The target is a hydrogenase maturation protease from an unclassified Candidatus Omnitrophota bacterium, possibly one domain of it: MKTLVIGYGNTLRCDDGVGIHVAQEIEKEGFDGVEVRTCQQLHMDLVSEFGDYDRIILADASVDGEEVEMRKIRPTSQNFMASSHHLGPELLLRLSEITHFGEPELYLCMVRGRCFDYGDQLSEEAKGRARSAIGQIKNLIAEGGVTVDARS

The starting binder is an 80-residue minibinder: GQEEFERLARRIFRRLADLVGELLEMLNELLDSGIDSEEVRRLKREIREAIRGVIKIAARLRPRVEPIRRLFRALRRAQQ

This is the structural model for those sequences.
């Protein structure tokens, strides 16, 4: 099983950087079959790499909702792309499906932030929530490590 | 300078994303039409190939932009 973990957000906006922090902690641990990336925002051209992975795990900040939420993404029939700043993961998976780049499992792990002001440090709340998110991602990675390769 | 380059890069990628959006809209209209002719099937394939092509262009361009951004940041630091 080959897995890509992508953390994204703006590290100069306090907890908006929590997804990047989560990804960096996963990278430090160094799991077999797991590649890690960070970026400021998702781009449509990421879809060109979807065929290289069986599973993609996205880590992002949220402003409301659960403190930590992990959900598996399903494609959407929505046909409009966000033109200026970022794409939703449902649209990315839909694009990959229709263009035949690949059909990885796609997960979104959202970590609720407390602070989104200018600043380069995570709040203590975000750090605690990030530890929980990292645990959930590690569990998902471990489950994939013992399952048969569904790509075949 | 750096600011003009950043604006140009954002504009290029935005336009590529907009084009994918337009092509996807056309594809969805054909899918929603329910028409199942060889001509429509061929047009759907061509639109999918166009979307794929635009995504590949963006994928080729983005890594070429990143080294230039790093160069501008390094030059700015050196001038301080």
């Amino acid at each position: 099983m080959k897995t890509l973990v992508i953390g994204y957000g703006n590290t100069l906006r306090c907890d908006d950087g929590v997804g990047i922090h989560v990804a960096q902690e996963i990278e430090k641990e160094g799991f077999d079959g797991v590649e890690v990336r960070t970026c400021q925002q998702l781009h449509m051209d990421l879809v060109s790499e979807f065929g290289d992975y069986d599973r993609i795990i996205l880590a992002d900040a949220s402003v409301d909702g659960e403190e930590v939420e992990m959900r598996k993404i399903r494609p959407t029939s929505q046909n409009f792309m966000a033109s200026s700043h970022h794409l939703g993961p449902e649209l990315l998976l839909r694009l990959s499906e229709i263009t035949h780049f690949g059909e990885p499992e796609l997960y979104l792990c959202m970590v609720r932030g407390r602070c989104f002001d200018y600043g380069d440090q995570l709040s203590e709340e975000a750090k605690g929530r990030a530890r929980s998110a990292i645990g959930q991602i590690k569990n998902l990675i471990a489950e994939g490590g013992v399952t048969v390769d569904a790509r075949s | 300078g750096q600011e003009e380059f950043e604006r140009l890069a954002r504009r290029i990628f935005r336009r590529l994303a907009d084009l994918v959006g337009e092509l996807l809209e056309m594809l969805n209209e054909l899918l929603d039409s329910g028409i199942d002719s060889e001509e429509v099937r061929r047009l759907k394939r061509e639109i999918r190939e166009a979307i794929r092509g635009v995504i590949k262009i963006a994928a080729r361009l983005r890594p070429r932009v990143e080294p230039i951004r790093r160069l501008f940041r390094a030059l700015r630091r050196a001038q301080q």

The site on the target combines helical residues M44, D45, V47, S48, L91, R94, L95, I98 and T99 with loop residues H43, N79, H100 and F101. The binder's first helix lies against M44, L95 and N79, and its second runs from T99 and F101 across to D45 and H43.

Every structure and effect here is predicted, and none rests on binding measurements. Mutations are always in the binder. Each mutant is built from and compared with the reference, the best design so far.

We begin with L24->M, K56->M and R62->K. L24 rests on target L95 and K56 on target F101, while R62 forms a hydrogen bond to target H43 and a salt bridge to target D45. Our model suggests that this combination hinders recognition of the target. M24 additionally reaches I98 and M56 stays on F101. K62 keeps the salt bridge but loses H43, and binder A58 leaves D45, so weakening at this end may be responsible.

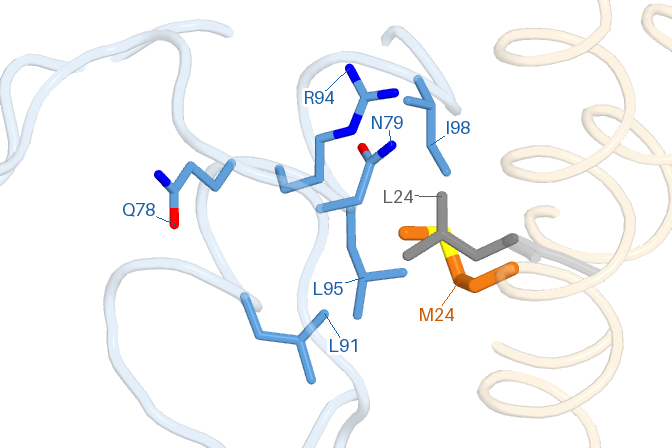
L24->M near target L95 and I98, with the old side chain gray, the new one orange and target residues blue. Each close-up shows one of several predicted models, with close polar atoms joined by dashes; some don't hold up in repeat predictions, and the text doesn't count them.

Next come L16->I, L27->I and R62->F. The leucines only graze target M44 and I98, respectively, and R62 holds target H43 and D45. According to the structural model, these mutations greatly decrease binding. No reliable pose emerges. Phenylalanine cannot form a salt bridge, a plausible cause, though the isoleucines may contribute.

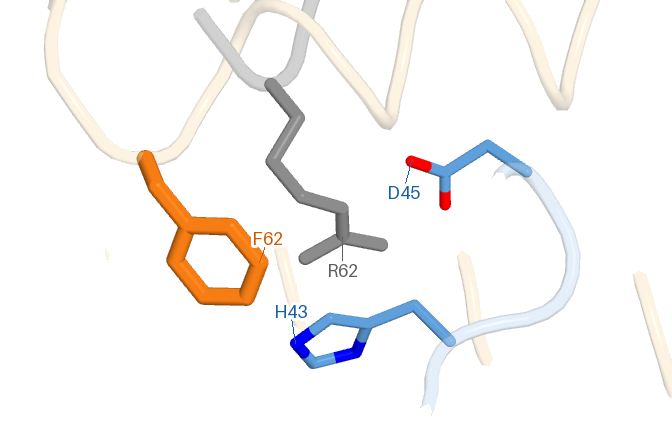
R62->F overlaid on the reference pose, beside target H43 and D45.

G21->P changes a first-helix residue with no steady target contact. It is likely detrimental to binding, relative to the reference. P21 brushes target A82, and binder R62 loses its hydrogen bond to H43. Proline lacks the backbone NH that a helix needs, so a distortion may spread across the interface.

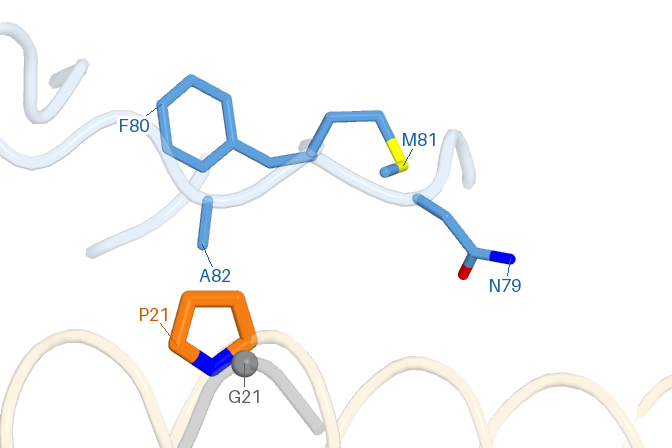
G21->P near target N79, F80, M81 and A82.

R48->D reverses the charge of a residue that lightly touches target I98 and T99. The prediction is a large affinity loss. D48 packs against I98, but the pose shifts: binder F13 meets target H43 and D45, and R62 loses its hydrogen bond. A short carboxylate may be poorly suited to this nonpolar edge.

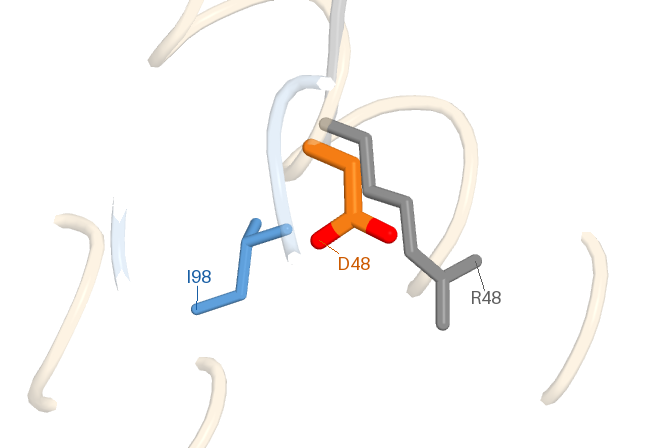
R48->D beside target I98.

Consider D18->Q, L24->I and I51->L. D18 has no steady contact, L24 sits on target L95, and I51 on target T99. For this mutant, the modelled interface binds far worse. Q18 stays free, I24 keeps L95, and L51 touches both L95 and T99, but the binder moves and its A58 leaves D45. Side-chain branching may matter here, although no single mutation can be blamed.

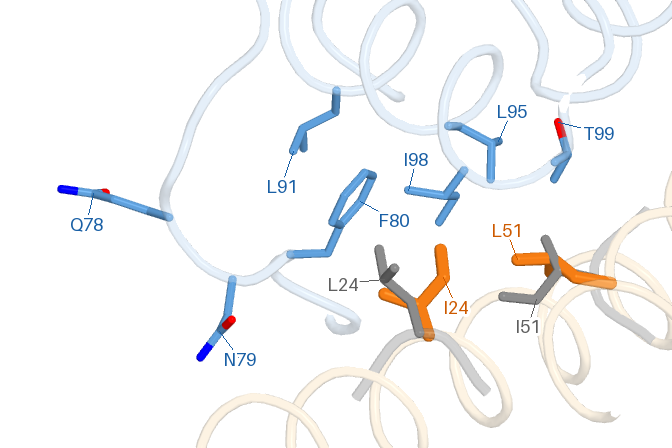
L24->I and I51->L near target L91, L95, I98 and T99.

I55->M alters a central residue that packs against target D45, V47, S48 and F101. With this mutation, affinity will probably fall sharply. M55 retains only V47 and F101, and binder R62 loses its packing on D45. New hydrogen bonds from binder R48 and R52 to the backbone of target I98 and H100 do not compensate. Branched isoleucine seems to fill this spot better than flexible methionine.

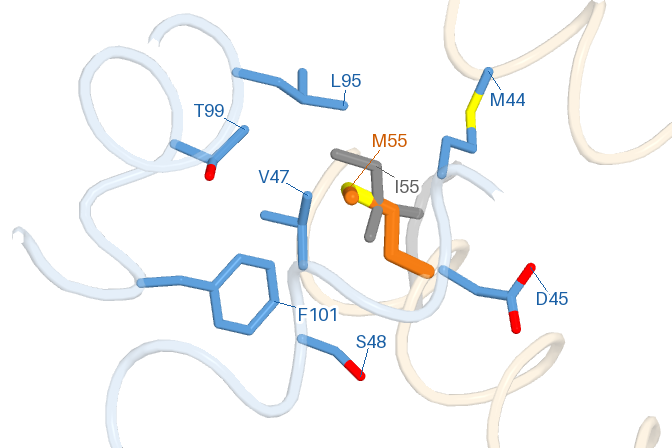
I55->M among target D45, V47, S48 and F101.

Now take L24->Q, A58->F and R62->N. L24 contacts target L95, A58 contacts target D45, and R62 spans D45 and H43. Our model suggests that the set severely hinders recognition. It finds no dependable pose. Each mutation is suspect: one puts an amide against leucine, one adds bulk at D45, and one removes the partner charge.

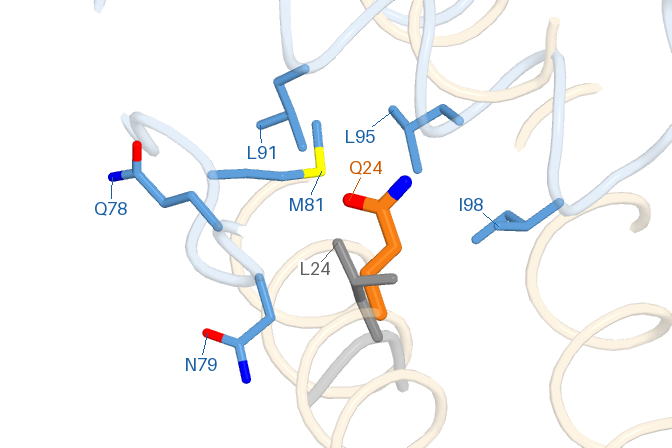
L24->Q overlaid on the reference pose, near target L91, L95 and I98.

R52->D replaces an arginine that packs on target T99 and F101 and hydrogen-bonds to the T99 backbone. According to the structural model, binding decreases greatly. This mutation alone leaves the binder without a convincing placement. Aspartate is short and cannot donate a hydrogen bond to a carbonyl, so it probably fails at both of arginine's jobs.

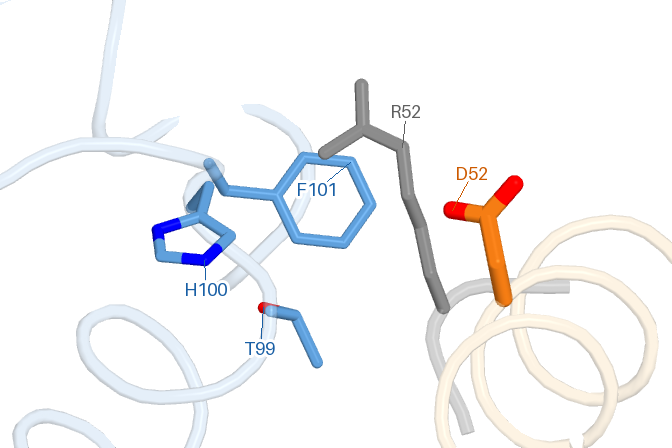
R52->D overlaid on the reference pose, beside target T99, H100 and F101.

In another mutant, L31->Q accompanies R52->K and I55->Y. L31 skims target R94, R52 grips target T99 and F101, and I55 occupies the center of the site. The trio is likely very detrimental to binding. Its pose is uncertain. Tyrosine may be too large and lysine may lack arginine's hydrogen-bonding geometry, but the effects cannot be separated.

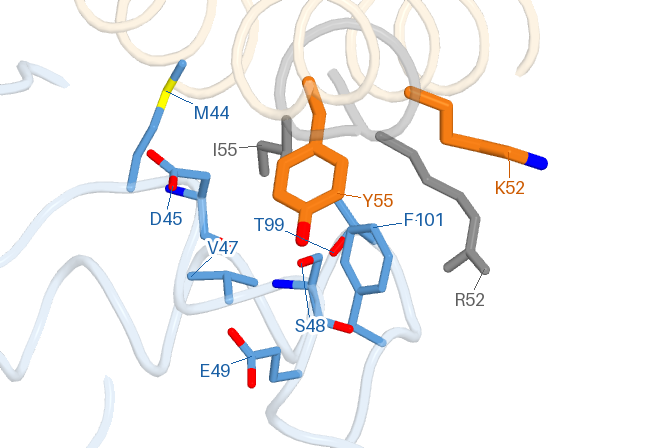
I55->Y and R52->K overlaid on the reference pose, near target D45, S48, T99 and F101.

E25->A, I51->W and R52->L change one residue with no steady contact and two that lie on target T99. A large affinity loss is predicted. The model cannot place this binder with confidence. Leucine cannot supply the hydrogen bond to T99, and tryptophan may crowd the interface.

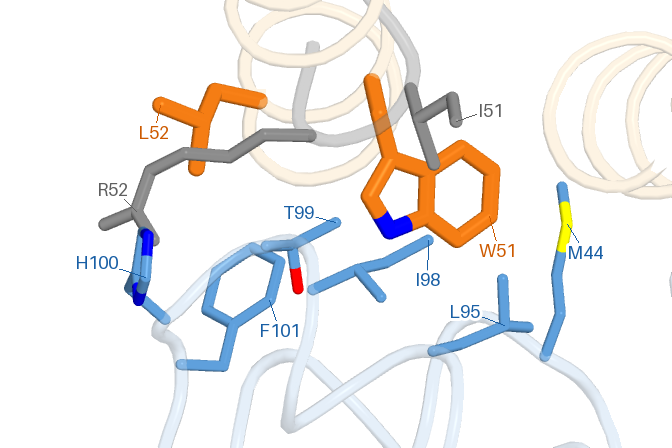
I51->W and R52->L overlaid on the reference pose, near target L95, T99 and F101.

We turn to K56->A, A59->V and R62->S. K56 lies on target F101, A59 just reaches target D45 and S48, and R62 engages H43 and D45. This mutant is predicted to bind much worse. No trustworthy pose results. Shortening two contacting side chains probably costs both packing and the salt bridge, while valine adds bulk near D45.

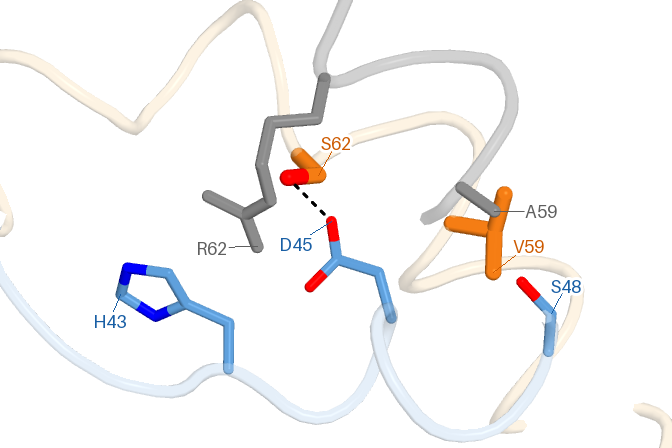
R62->S and A59->V near target H43, D45 and S48.

R62->Q puts a neutral polar residue in place of the arginine on target H43 and D45. Affinity will probably drop steeply. Q62 still touches D45, but without the salt bridge or any H43 contact. The pose shifts, taking binder A58 off D45 and bringing binder F13 onto H43. Polarity alone appears insufficient.

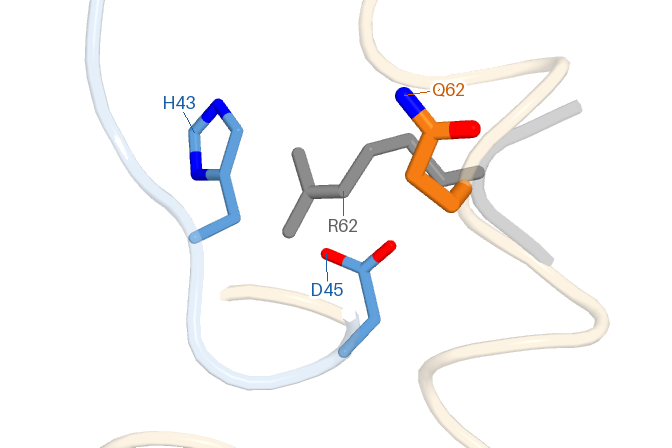
R62->Q beside target H43 and D45.

G21->L and E25->M, at positions without steady contacts, are combined with I55->L, at the position facing target D45, V47, S48 and F101. Our model suggests that together they hinder recognition. In a shifted pose, L21 meets target M44, M25 grazes A82, and L55 lies on M44, L95 and F101. Binder R48 also settles on T99. The added nonpolar contacts may not repay the loss of isoleucine's fit.

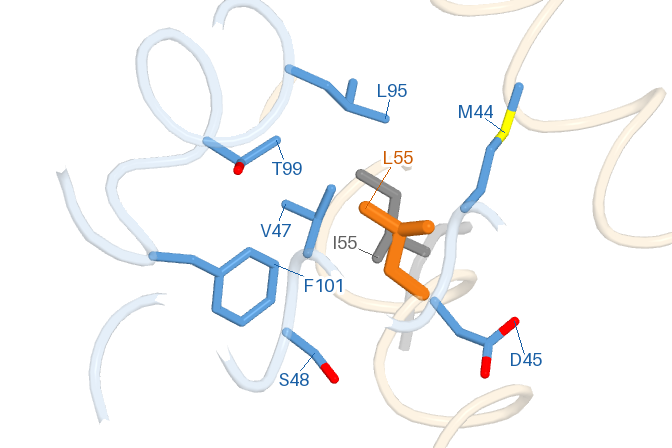
I55->L among target M44, V47, L95 and F101.

R62->K by itself keeps a positive charge at the position contacting target H43 and D45. According to the structural model, it strongly decreases binding. The salt bridge survives and binder A58 gains target M44, but H43 is lost. Arginine's broad guanidinium group seems to matter beyond its charge. The first mutant also carried this lysine and suffered less, so its methionines may have partly compensated.

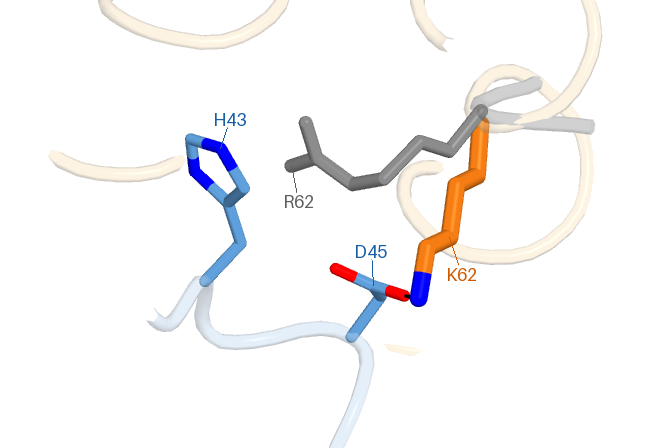
R62->K beside target H43 and D45.

Next are L27->V, R52->F and A59->K. L27 lightly contacts target I98, R52 holds target T99 and F101, and A59 borders target D45 and S48. The combination is likely highly detrimental to binding. No credible pose is found. As with other replacements of R52, its lost hydrogen bond is a possible cause, though lysine may also be too big at 59.

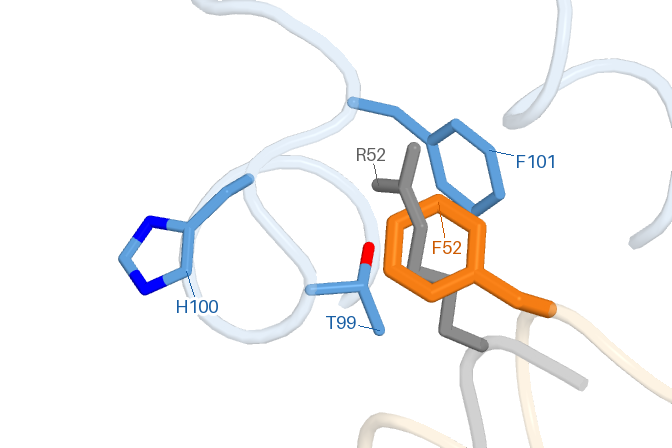
R52->F overlaid on the reference pose, beside target T99, H100 and F101.

K56->L changes the lysine lying against target F101. The prediction is an affinity gain, and this mutant becomes the reference. L56 keeps the same partner. Leucine probably offers the aromatic ring a better nonpolar surface, with no charge to accommodate.

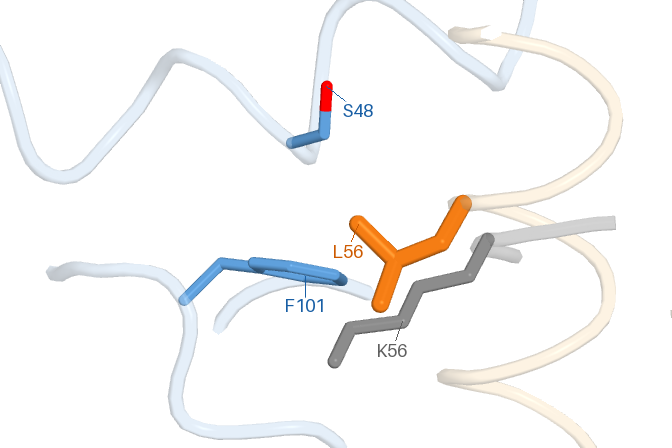
K56->L near target S48 and F101.

On that background come A17->E, V54->T and P67->A. A17 and V54 only brush target M44, and P67 has no steady contact. The modelled interface binds better, and all three are carried forward. E17 now packs against M44, presumably through its methylene groups, while T54 and A67 show unchanged contacts. Removing proline may also steady the second helix, but credit cannot be assigned individually.

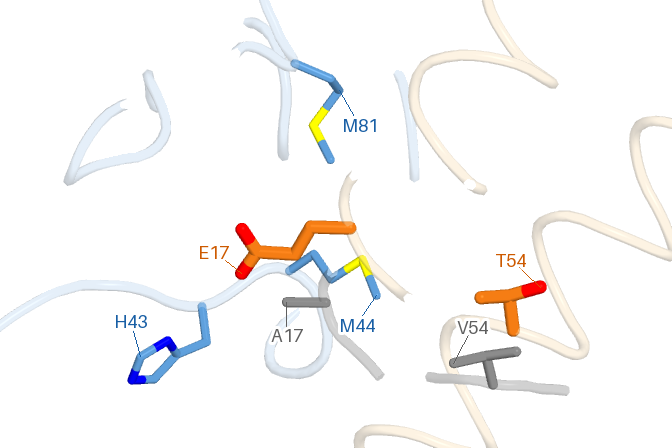
A17->E and V54->T near target H43, M44 and M81.

The best design overall carries A17->E, V54->T, K56->L and P67->A: GQEEFERLARRIFRRLEDLVGELLEMLNELLDSGIDSEEVRRLKREIREAIRGTILIAARLRPRVEAIRRLFRALRRAQQ

Its interface is confidently predicted. In this model binder I55 packs only on target F101, and binder R62 keeps its salt bridge and its packing on H43, though not the hydrogen bond.

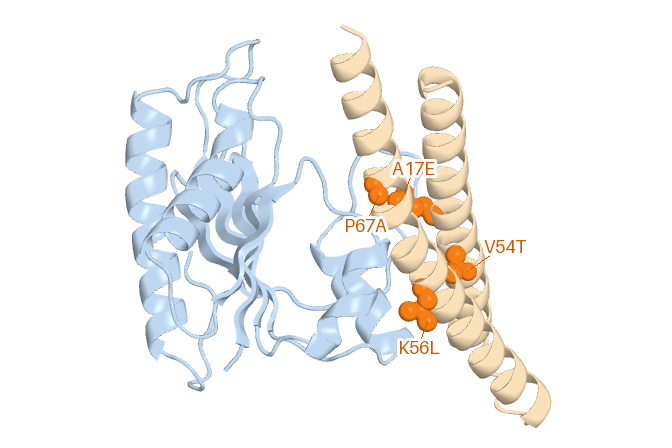
The final complex, with the target pale blue, the binder pale orange and mutated side chains as orange spheres.

For this target, the predictions favor arginine at binder position 52, against T99 and F101, and at 62, against H43 and D45. Between them they favor isoleucine at 55, leucine at 56 on target F101, and small A58 beside target D45. Binder V20 on M44 and L95, and I51 on T99, provide further nonpolar packing, and a longer side chain at 17 may help cover M44.

The predictions argue against replacing either arginine, even with lysine at 62, and against aspartate at 48, methionine at 55 or proline at 21. Bulky aromatics at 51, 55 and 58 also look unfavorable, though they appear only alongside other mutations. Extra contacts are a poor guide when they come with a shifted pose.